Biochemist: The target is a DNA primase/nucleoside triphosphatase C-terminal domain-containing protein from Micrococcaceae, possibly just one domain of it: MEHEQIESFLNEAVSADPGADEGLSRDELFGLYTSWCFLNQRKPVADSVLWAKLRERQINPDHNTLAMIGPAAADYILASAPAIT

The starting nanobody, numbered sequentially along its chain, is: QVQLQESGGGLVQPGGSLRLSCAASGFTVSSYYMNWVRQAPGEGREWVSSISAGSGKTYYADSVKGRFTIARDNVKNTLYLLMDSLKSDDTAVYYCARRNRGRGSSGGPPFSWGQGTQVTVSS

Folding the sequences together gives this model.
């Protein structure tokens, strides 16, 4: 279900870091979510569903203290790299 | 301009230690979320470790916990990865990456990357 998918994403791919200078943007959150979906062989839902779920958790997608972690972060980070070899 | 230069890689025997360095220019290391990621030949990419901006909270992949330490030196403006108890599975090219912040990520690449340093663990 969409609810379980997004909960798993949030538990596995982000961590709260209240000391962070700034958190993740909407683009970063959706990009990270897409990487998590790819790694878990799941189809991503619309970004509006992701924002609604974050709002339910009292997380503002425009002002948060989230940091990216885990295998989804690795995929997202490396997808932004020039050719690596 | 932002530049990242990894160094400190080399050939080491199993059980050995290395310290990787990532010299940064064009920005202050402690102001950014910094990462180490590795890629072995013919393998997928693996996130290794991160250190947060400001507070310096550290994160590690389960495969390296207890053996690797991420650190930074604000005087030298350098990120480190201290690797102990090295195994053959740690053989890879190691990259440092800076998470670009604020409007930078919306107008350019989301991360700035180094060119990598080779670590080879071989008996």
């Amino acid at each position: 279900m969409e609810h379980e998918q997004i909960e798993s994403f949030l538990n596995e791919a982000v961590s709260a870091d209240p000391g962070a200078d700034e958190g993740l943007s909407r683009d970063e959150l959706f990009g990270l979510y897409t990487s998590w979906c790819f790694l878990n062989q799941r189809k991503p839902v619309a970004d509006s569903v992701l924002w609604a779920k974050l709002r339910e958790r009292q997380i503002n997608p425009d002002h948060n203290t989230l940091a990216m972690i885990g295998p989804a972060a690795a995929d997202y980070i490396l997808a932004s790299a020039p050719a690596i070899t | 301009q932002v530049q990242l230069q990894e160094s400190g890689g080399g050939l080491v025997q199993p059980g050995g230690s290395l310290r990787l360095s990532c010299a940064a220019s064009g920005f202050t290391v402690s102001s950014y979320y910094m990462n180490w990621v590795r890629q072995a030949p013919g393998e997928g990419r693996e996130w290794v470790s991160s250190i947060s901006a400001g507070s310096g909270k550290t994160y590690y992949a389960d495969s390296v916990k207890g053996r690797f330490t991420i650190a930074r030196d604000n005087v030298k403006n350098t990120l480190y990865l201290l690797m102990d108890s090295l195994k053959s599975d740690d053989t890879a090219v190691y990259y440092c990456a800076r998470r670009n912040r604020g409007r930078g990520s919306s107008g350019g690449p989301p991360f700035s990357w180094g060119q990598g340093t080779q670590v080879t663990v071989s008996s």

Structural biologist: All structures and binding changes here come from computer predictions, not laboratory measurements.

Biochemist: What does Y33R do in the nanobody's CDR1?

Structural biologist: It is expected to reduce affinity. Y33 rests against target A67 and hydrogen bonds to the backbone of M68. Arginine probably substitutes poorly for that flat ring and hydroxyl, though the variant cannot be placed reliably on the target.

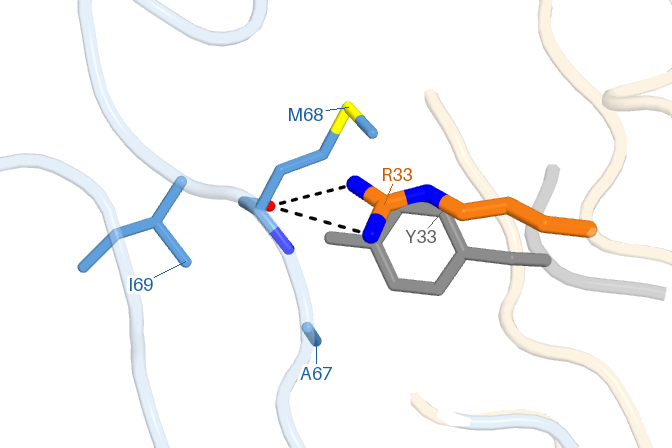
Y33R near target A67, M68 and I69, with the old side chain gray, the new one orange and target residues blue. The close-ups each come from a single predicted structure, whose polar contacts are dashed; the description keeps to bonds found in a majority of the models.

Biochemist: What about G54Y with Y59N, in CDR2?

Structural biologist: Computed binding goes down. G54 only grazes target G19, while Y59 lies against target S15 and I69. The new contacts are uncertain, so crowding at 54 or the loss of aromatic surface at 59 could be responsible.

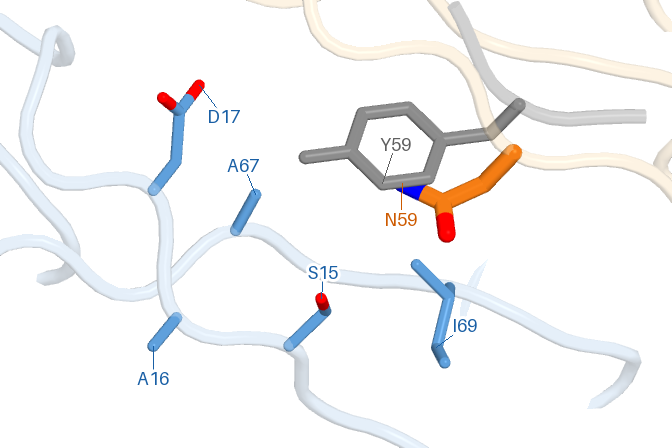
Y59N beside target S15, A67 and I69.

Biochemist: And K57D, in the same loop?

Structural biologist: That is expected to reduce affinity. K57 donates a hydrogen bond to the backbone of target A16, which aspartate's side chain cannot do. Its position is unclear, but it may also repel nearby target D17.

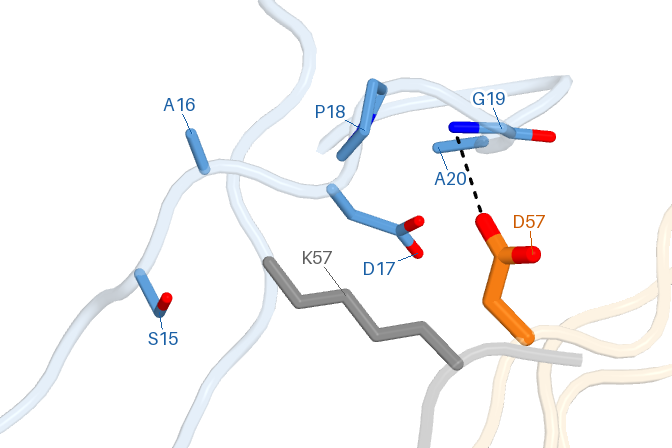
K57D with the target stretch from S15 to A20.

Biochemist: How does S52R fare, also in CDR2?

Structural biologist: Computed binding drops. The small serine hydrogen bonds to target D17. Arginine could in principle pair with that acid, but no dependable arrangement emerges; perhaps it is too long to fit.

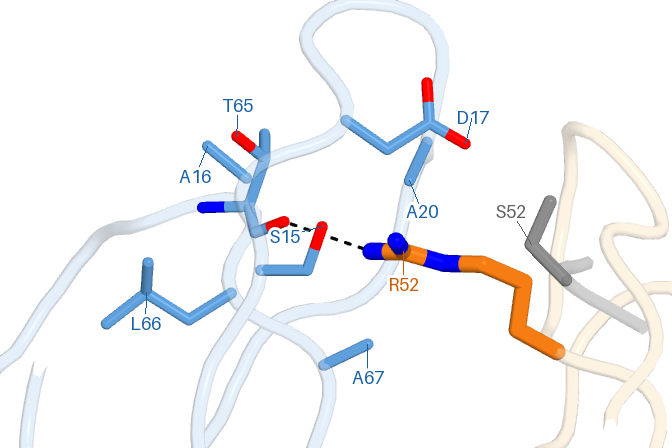
S52R near target D17, T65 and A67.

Biochemist: In CDR3, what happens with R99G and G102S?

Structural biologist: Together they lower computed binding. R99 forms a salt bridge with target E28 and a hydrogen bond to the G23 backbone, while the backbone of binder G102 bonds to target E22. Glycine removes the charged side chain, and serine may restrict the loop. The resulting geometry is uncertain, and neither edit can be singled out.

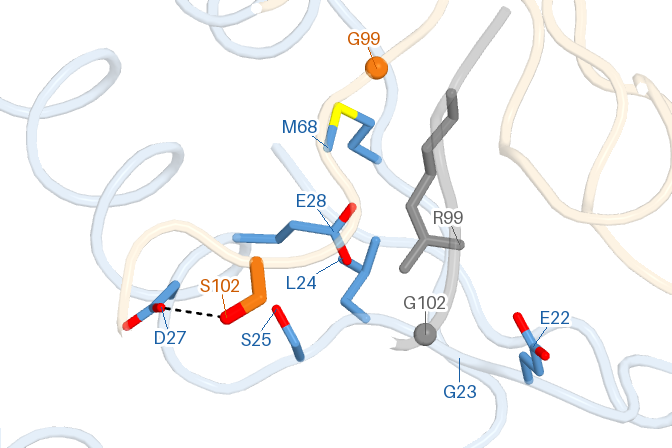
R99G and G102S near target E22, G23 and E28.

Biochemist: Suppose R99M is paired with S55Y in CDR2?

Structural biologist: The pair is expected to reduce affinity. Methionine retains much of arginine's length but cannot form its salt bridge. S55 hydrogen bonds to target D17 and sits against G19, where tyrosine may be too bulky. Without a trustworthy placement, either explanation remains possible.

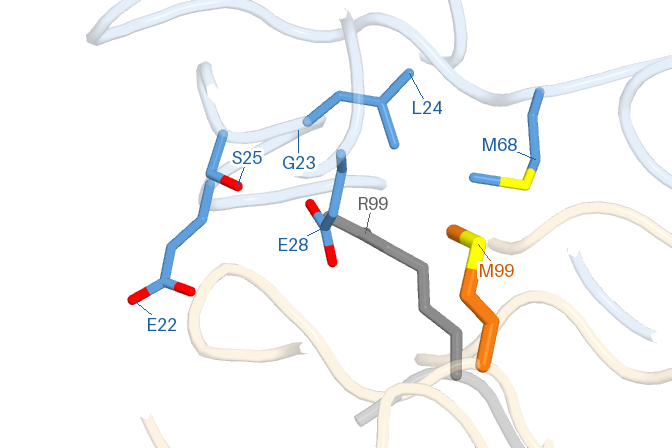
R99M near target G23, E28 and M68.

Biochemist: And R99E alone?

Structural biologist: Computed binding goes down here too. An acid replaces the partner of target E28, plausibly turning attraction into repulsion, although its contacts are unresolved. All three variants lacking R99 fall behind, which suggests that this acidic patch favors a positive charge.

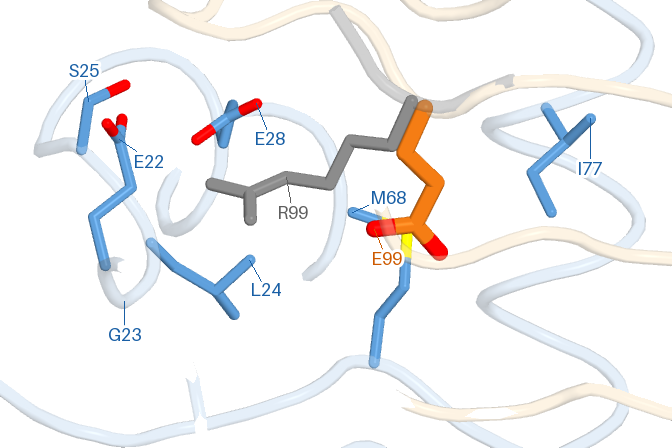
R99E, laid onto the earlier design's pose, near target E22, G23 and E28.

Biochemist: What of S55T in CDR2 with R101Y in CDR3?

Structural biologist: Expected affinity falls. R101 forms a salt bridge with target D21 and leans on E22, and tyrosine lacks the charge for that pairing. Threonine keeps a hydroxyl at 55 but adds a methyl near target D17. The modelled complex is too uncertain to separate their effects.

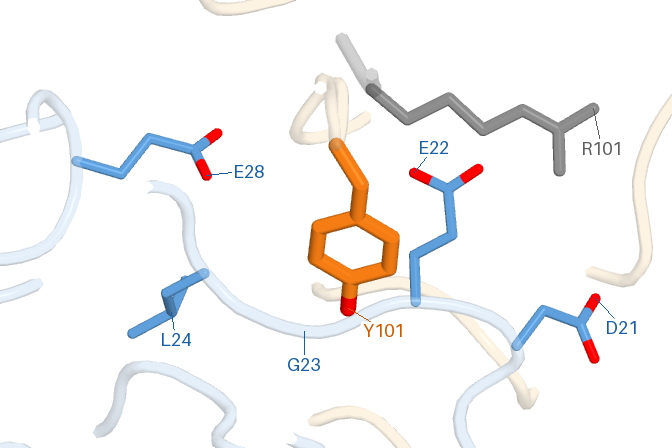
R101Y beside target D21 and E22.

Biochemist: Further along CDR3, what does F111I do?

Structural biologist: It lowers computed binding. F111 nestles against target M68, Y76 and I77, a hydrophobic patch spanning a strand and a helix. Isoleucine cannot be confidently located, but its smaller, branched side chain probably covers less of that patch. The starting sequence remains the working design.

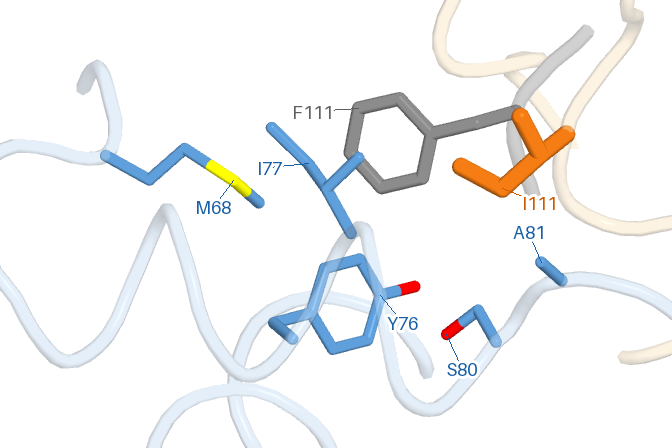
F111I among target M68, Y76 and I77.

Biochemist: How about S105T, in the middle of CDR3?

Structural biologist: This edit is expected to enhance affinity, and it enters the working design. Neither serine nor threonine touches the target consistently, though the binder's framework W113 gains packing against target S80. Threonine's branching might influence the loop's shape, but the local contacts do not explain the gain.

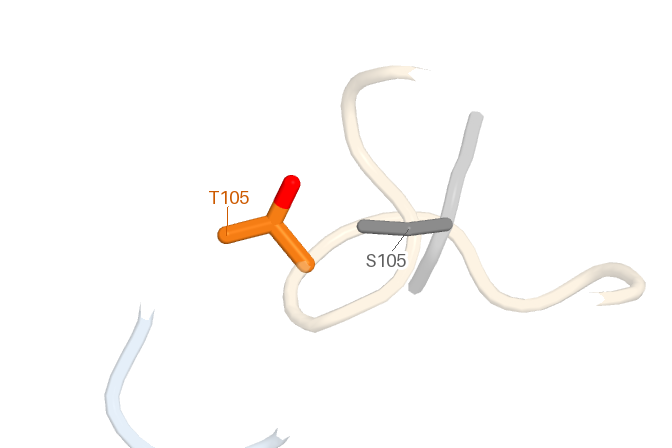
S105T, with the old binder laid onto the new pose and no target residue close enough to draw.

Biochemist: And G104Y, next door?

Structural biologist: Computed binding falls sharply against the new working design. G104 just brushes target D27, and the tyrosine variant has no reliable placement. The ring may crowd the site, or the loop may need backbone angles that glycine adopts more easily.

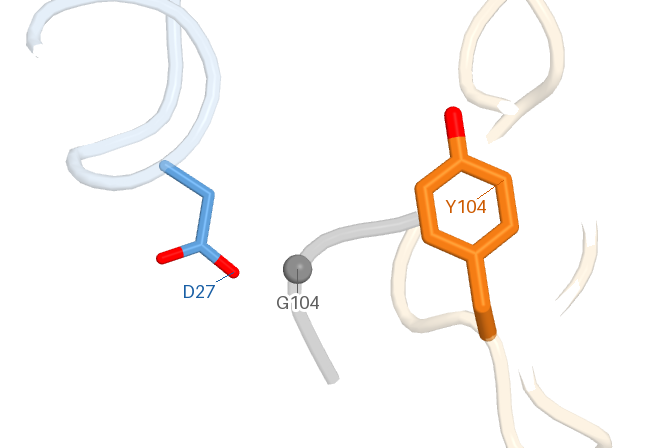
G104Y, laid onto the earlier design's pose, beside target D27.

Biochemist: What does P110W do in that loop?

Structural biologist: It is expected to reduce affinity greatly. P110 sits against Y76 and S80 on the target helix. Tryptophan adds considerable bulk and removes proline's backbone constraint; either might spoil the fit, though where it ends up is unclear.

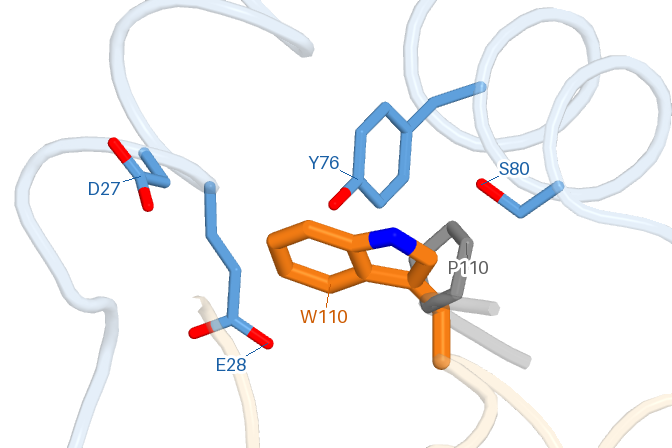
P110W near target D27, E28, Y76 and S80.

Biochemist: What about T105K together with S106G?

Structural biologist: Computed binding goes down steeply. Neither original CDR3 residue holds a lasting contact with the target, and the variant's arrangement is uncertain, so contacts offer no explanation. The working design keeps T105 and S106.

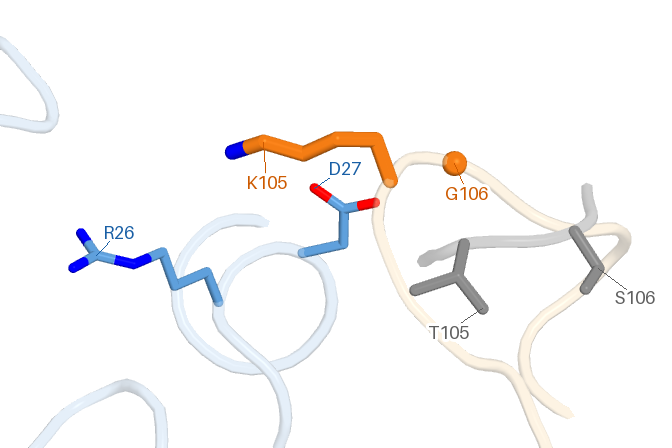
T105K and S106G, laid onto the earlier design's pose, near target R26 and D27.

Biochemist: Back in CDR1, how do Y33M and N35S fare?

Structural biologist: They are expected to reduce affinity. In the working design, Y33 only skims target M68, and methionine packs against it more fully. However, N35 rests on target I77, which the shorter serine scarcely reaches. That loss may outweigh the gain, but the edits are not separated.

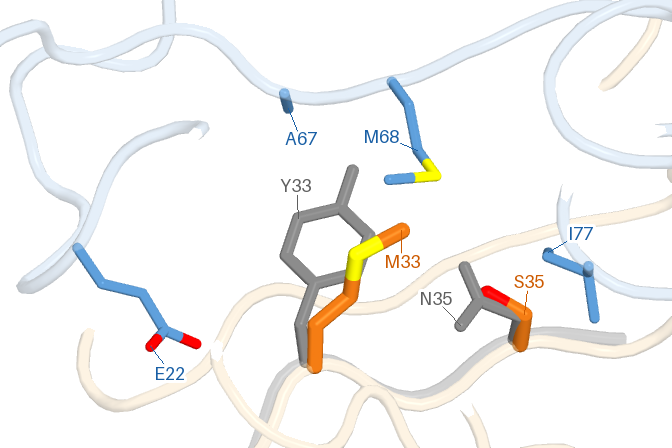
Y33M and N35S near target A67, M68 and I77.

Biochemist: And S106G by itself?

Structural biologist: Computed binding drops a long way. S106 has no persistent target partner, and the glycine variant yields no dependable complex. Extra flexibility in CDR3 is a possible cost, but the contacts do not establish a cause.

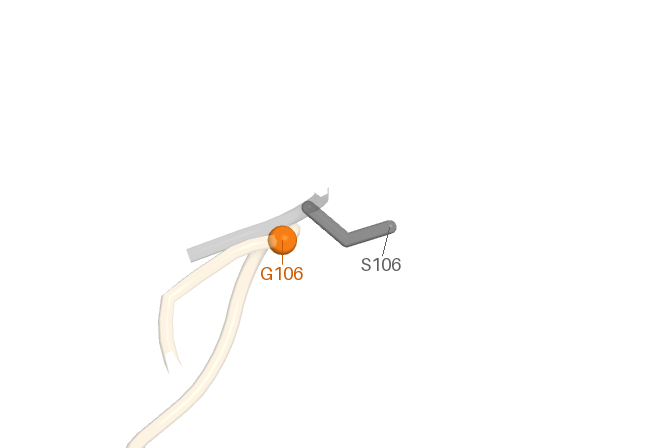
S106G, with no target residue close enough to draw.

Biochemist: What happens when S52L in CDR2 accompanies S106G?

Structural biologist: Computed binding goes up greatly, and both edits join the working design. Position 52 trades its hydrogen bond to target D17 for leucine packing against D17 and A67, while the backbones of binder A53 and G54 gain hydrogen bonds to D17. In CDR3, the G106 backbone now bonds to target D27. Binder Y33 gains contact with target I77 as N35 loses it; S55 no longer packs against target G19, and R99 loses a salt bridge to target E22.

Since S106G alone does so poorly, leucine makes the difference in that background, perhaps by seating CDR2 in a way arginine cannot. Whether S52L would help without G106 is unknown.

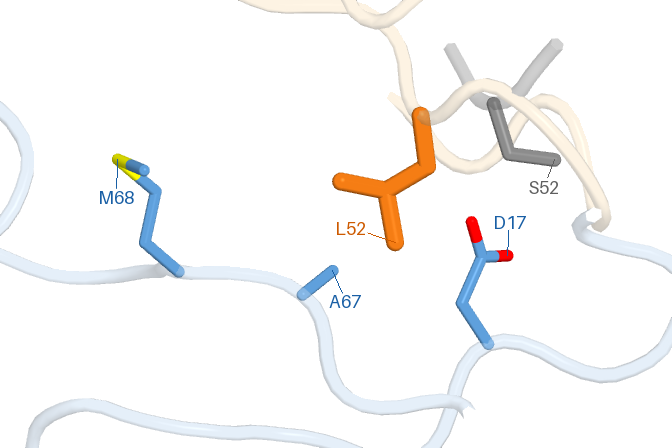
S52L beside target D17, A67 and M68.

Biochemist: Which design comes out best overall?

Structural biologist: The one carrying S52L, S105T and S106G: QVQLQESGGGLVQPGGSLRLSCAASGFTVSSYYMNWVRQAPGEGREWVSSILAGSGKTYYADSVKGRFTIARDNVKNTLYLLMDSLKSDDTAVYYCARRNRGRGTGGGPPFSWGQGTQVTVSS

Its predicted binding is far better than that of the starting nanobody, with moderate confidence in the interface.

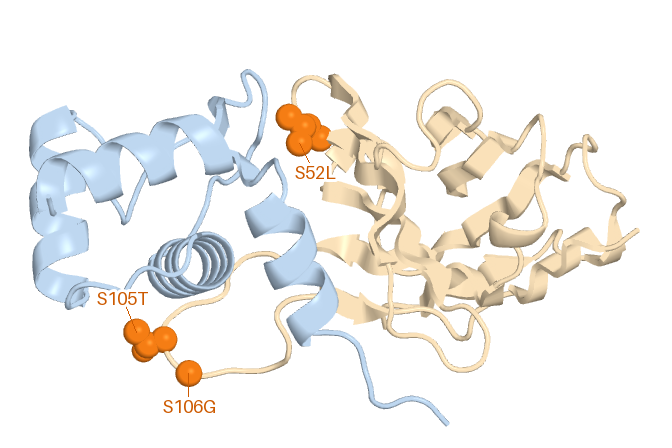
The whole final complex, with the target pale blue, the binder pale orange and side chains that differ from the start as orange spheres.

Biochemist: So what does this target want from a binder?

Structural biologist: The predictions favor positive charges and hydrogen bond donors facing its acids. Binder R99 and R101 pair with target E28 and D21. The backbone from 53 to 55, with the S55 hydroxyl, engages target D17, and the backbones of T105 and G106 engage target D27.

They also favor aromatic and nonpolar side chains over the target's strand and helix: binder L52 against A67, Y33 and F111 against M68 and I77, and P110 against S80. Framework V37, W47 and W113 extend that cover along the helix.

They disfavor removing the CDR3 arginines, placing acids at 57 or 99, putting arginine at 33 or 52, shrinking F111 to isoleucine, and adding large rings at 104 or 110. Among these variants, glycine at 106 is favored only alongside leucine at 52, so those two are best kept together.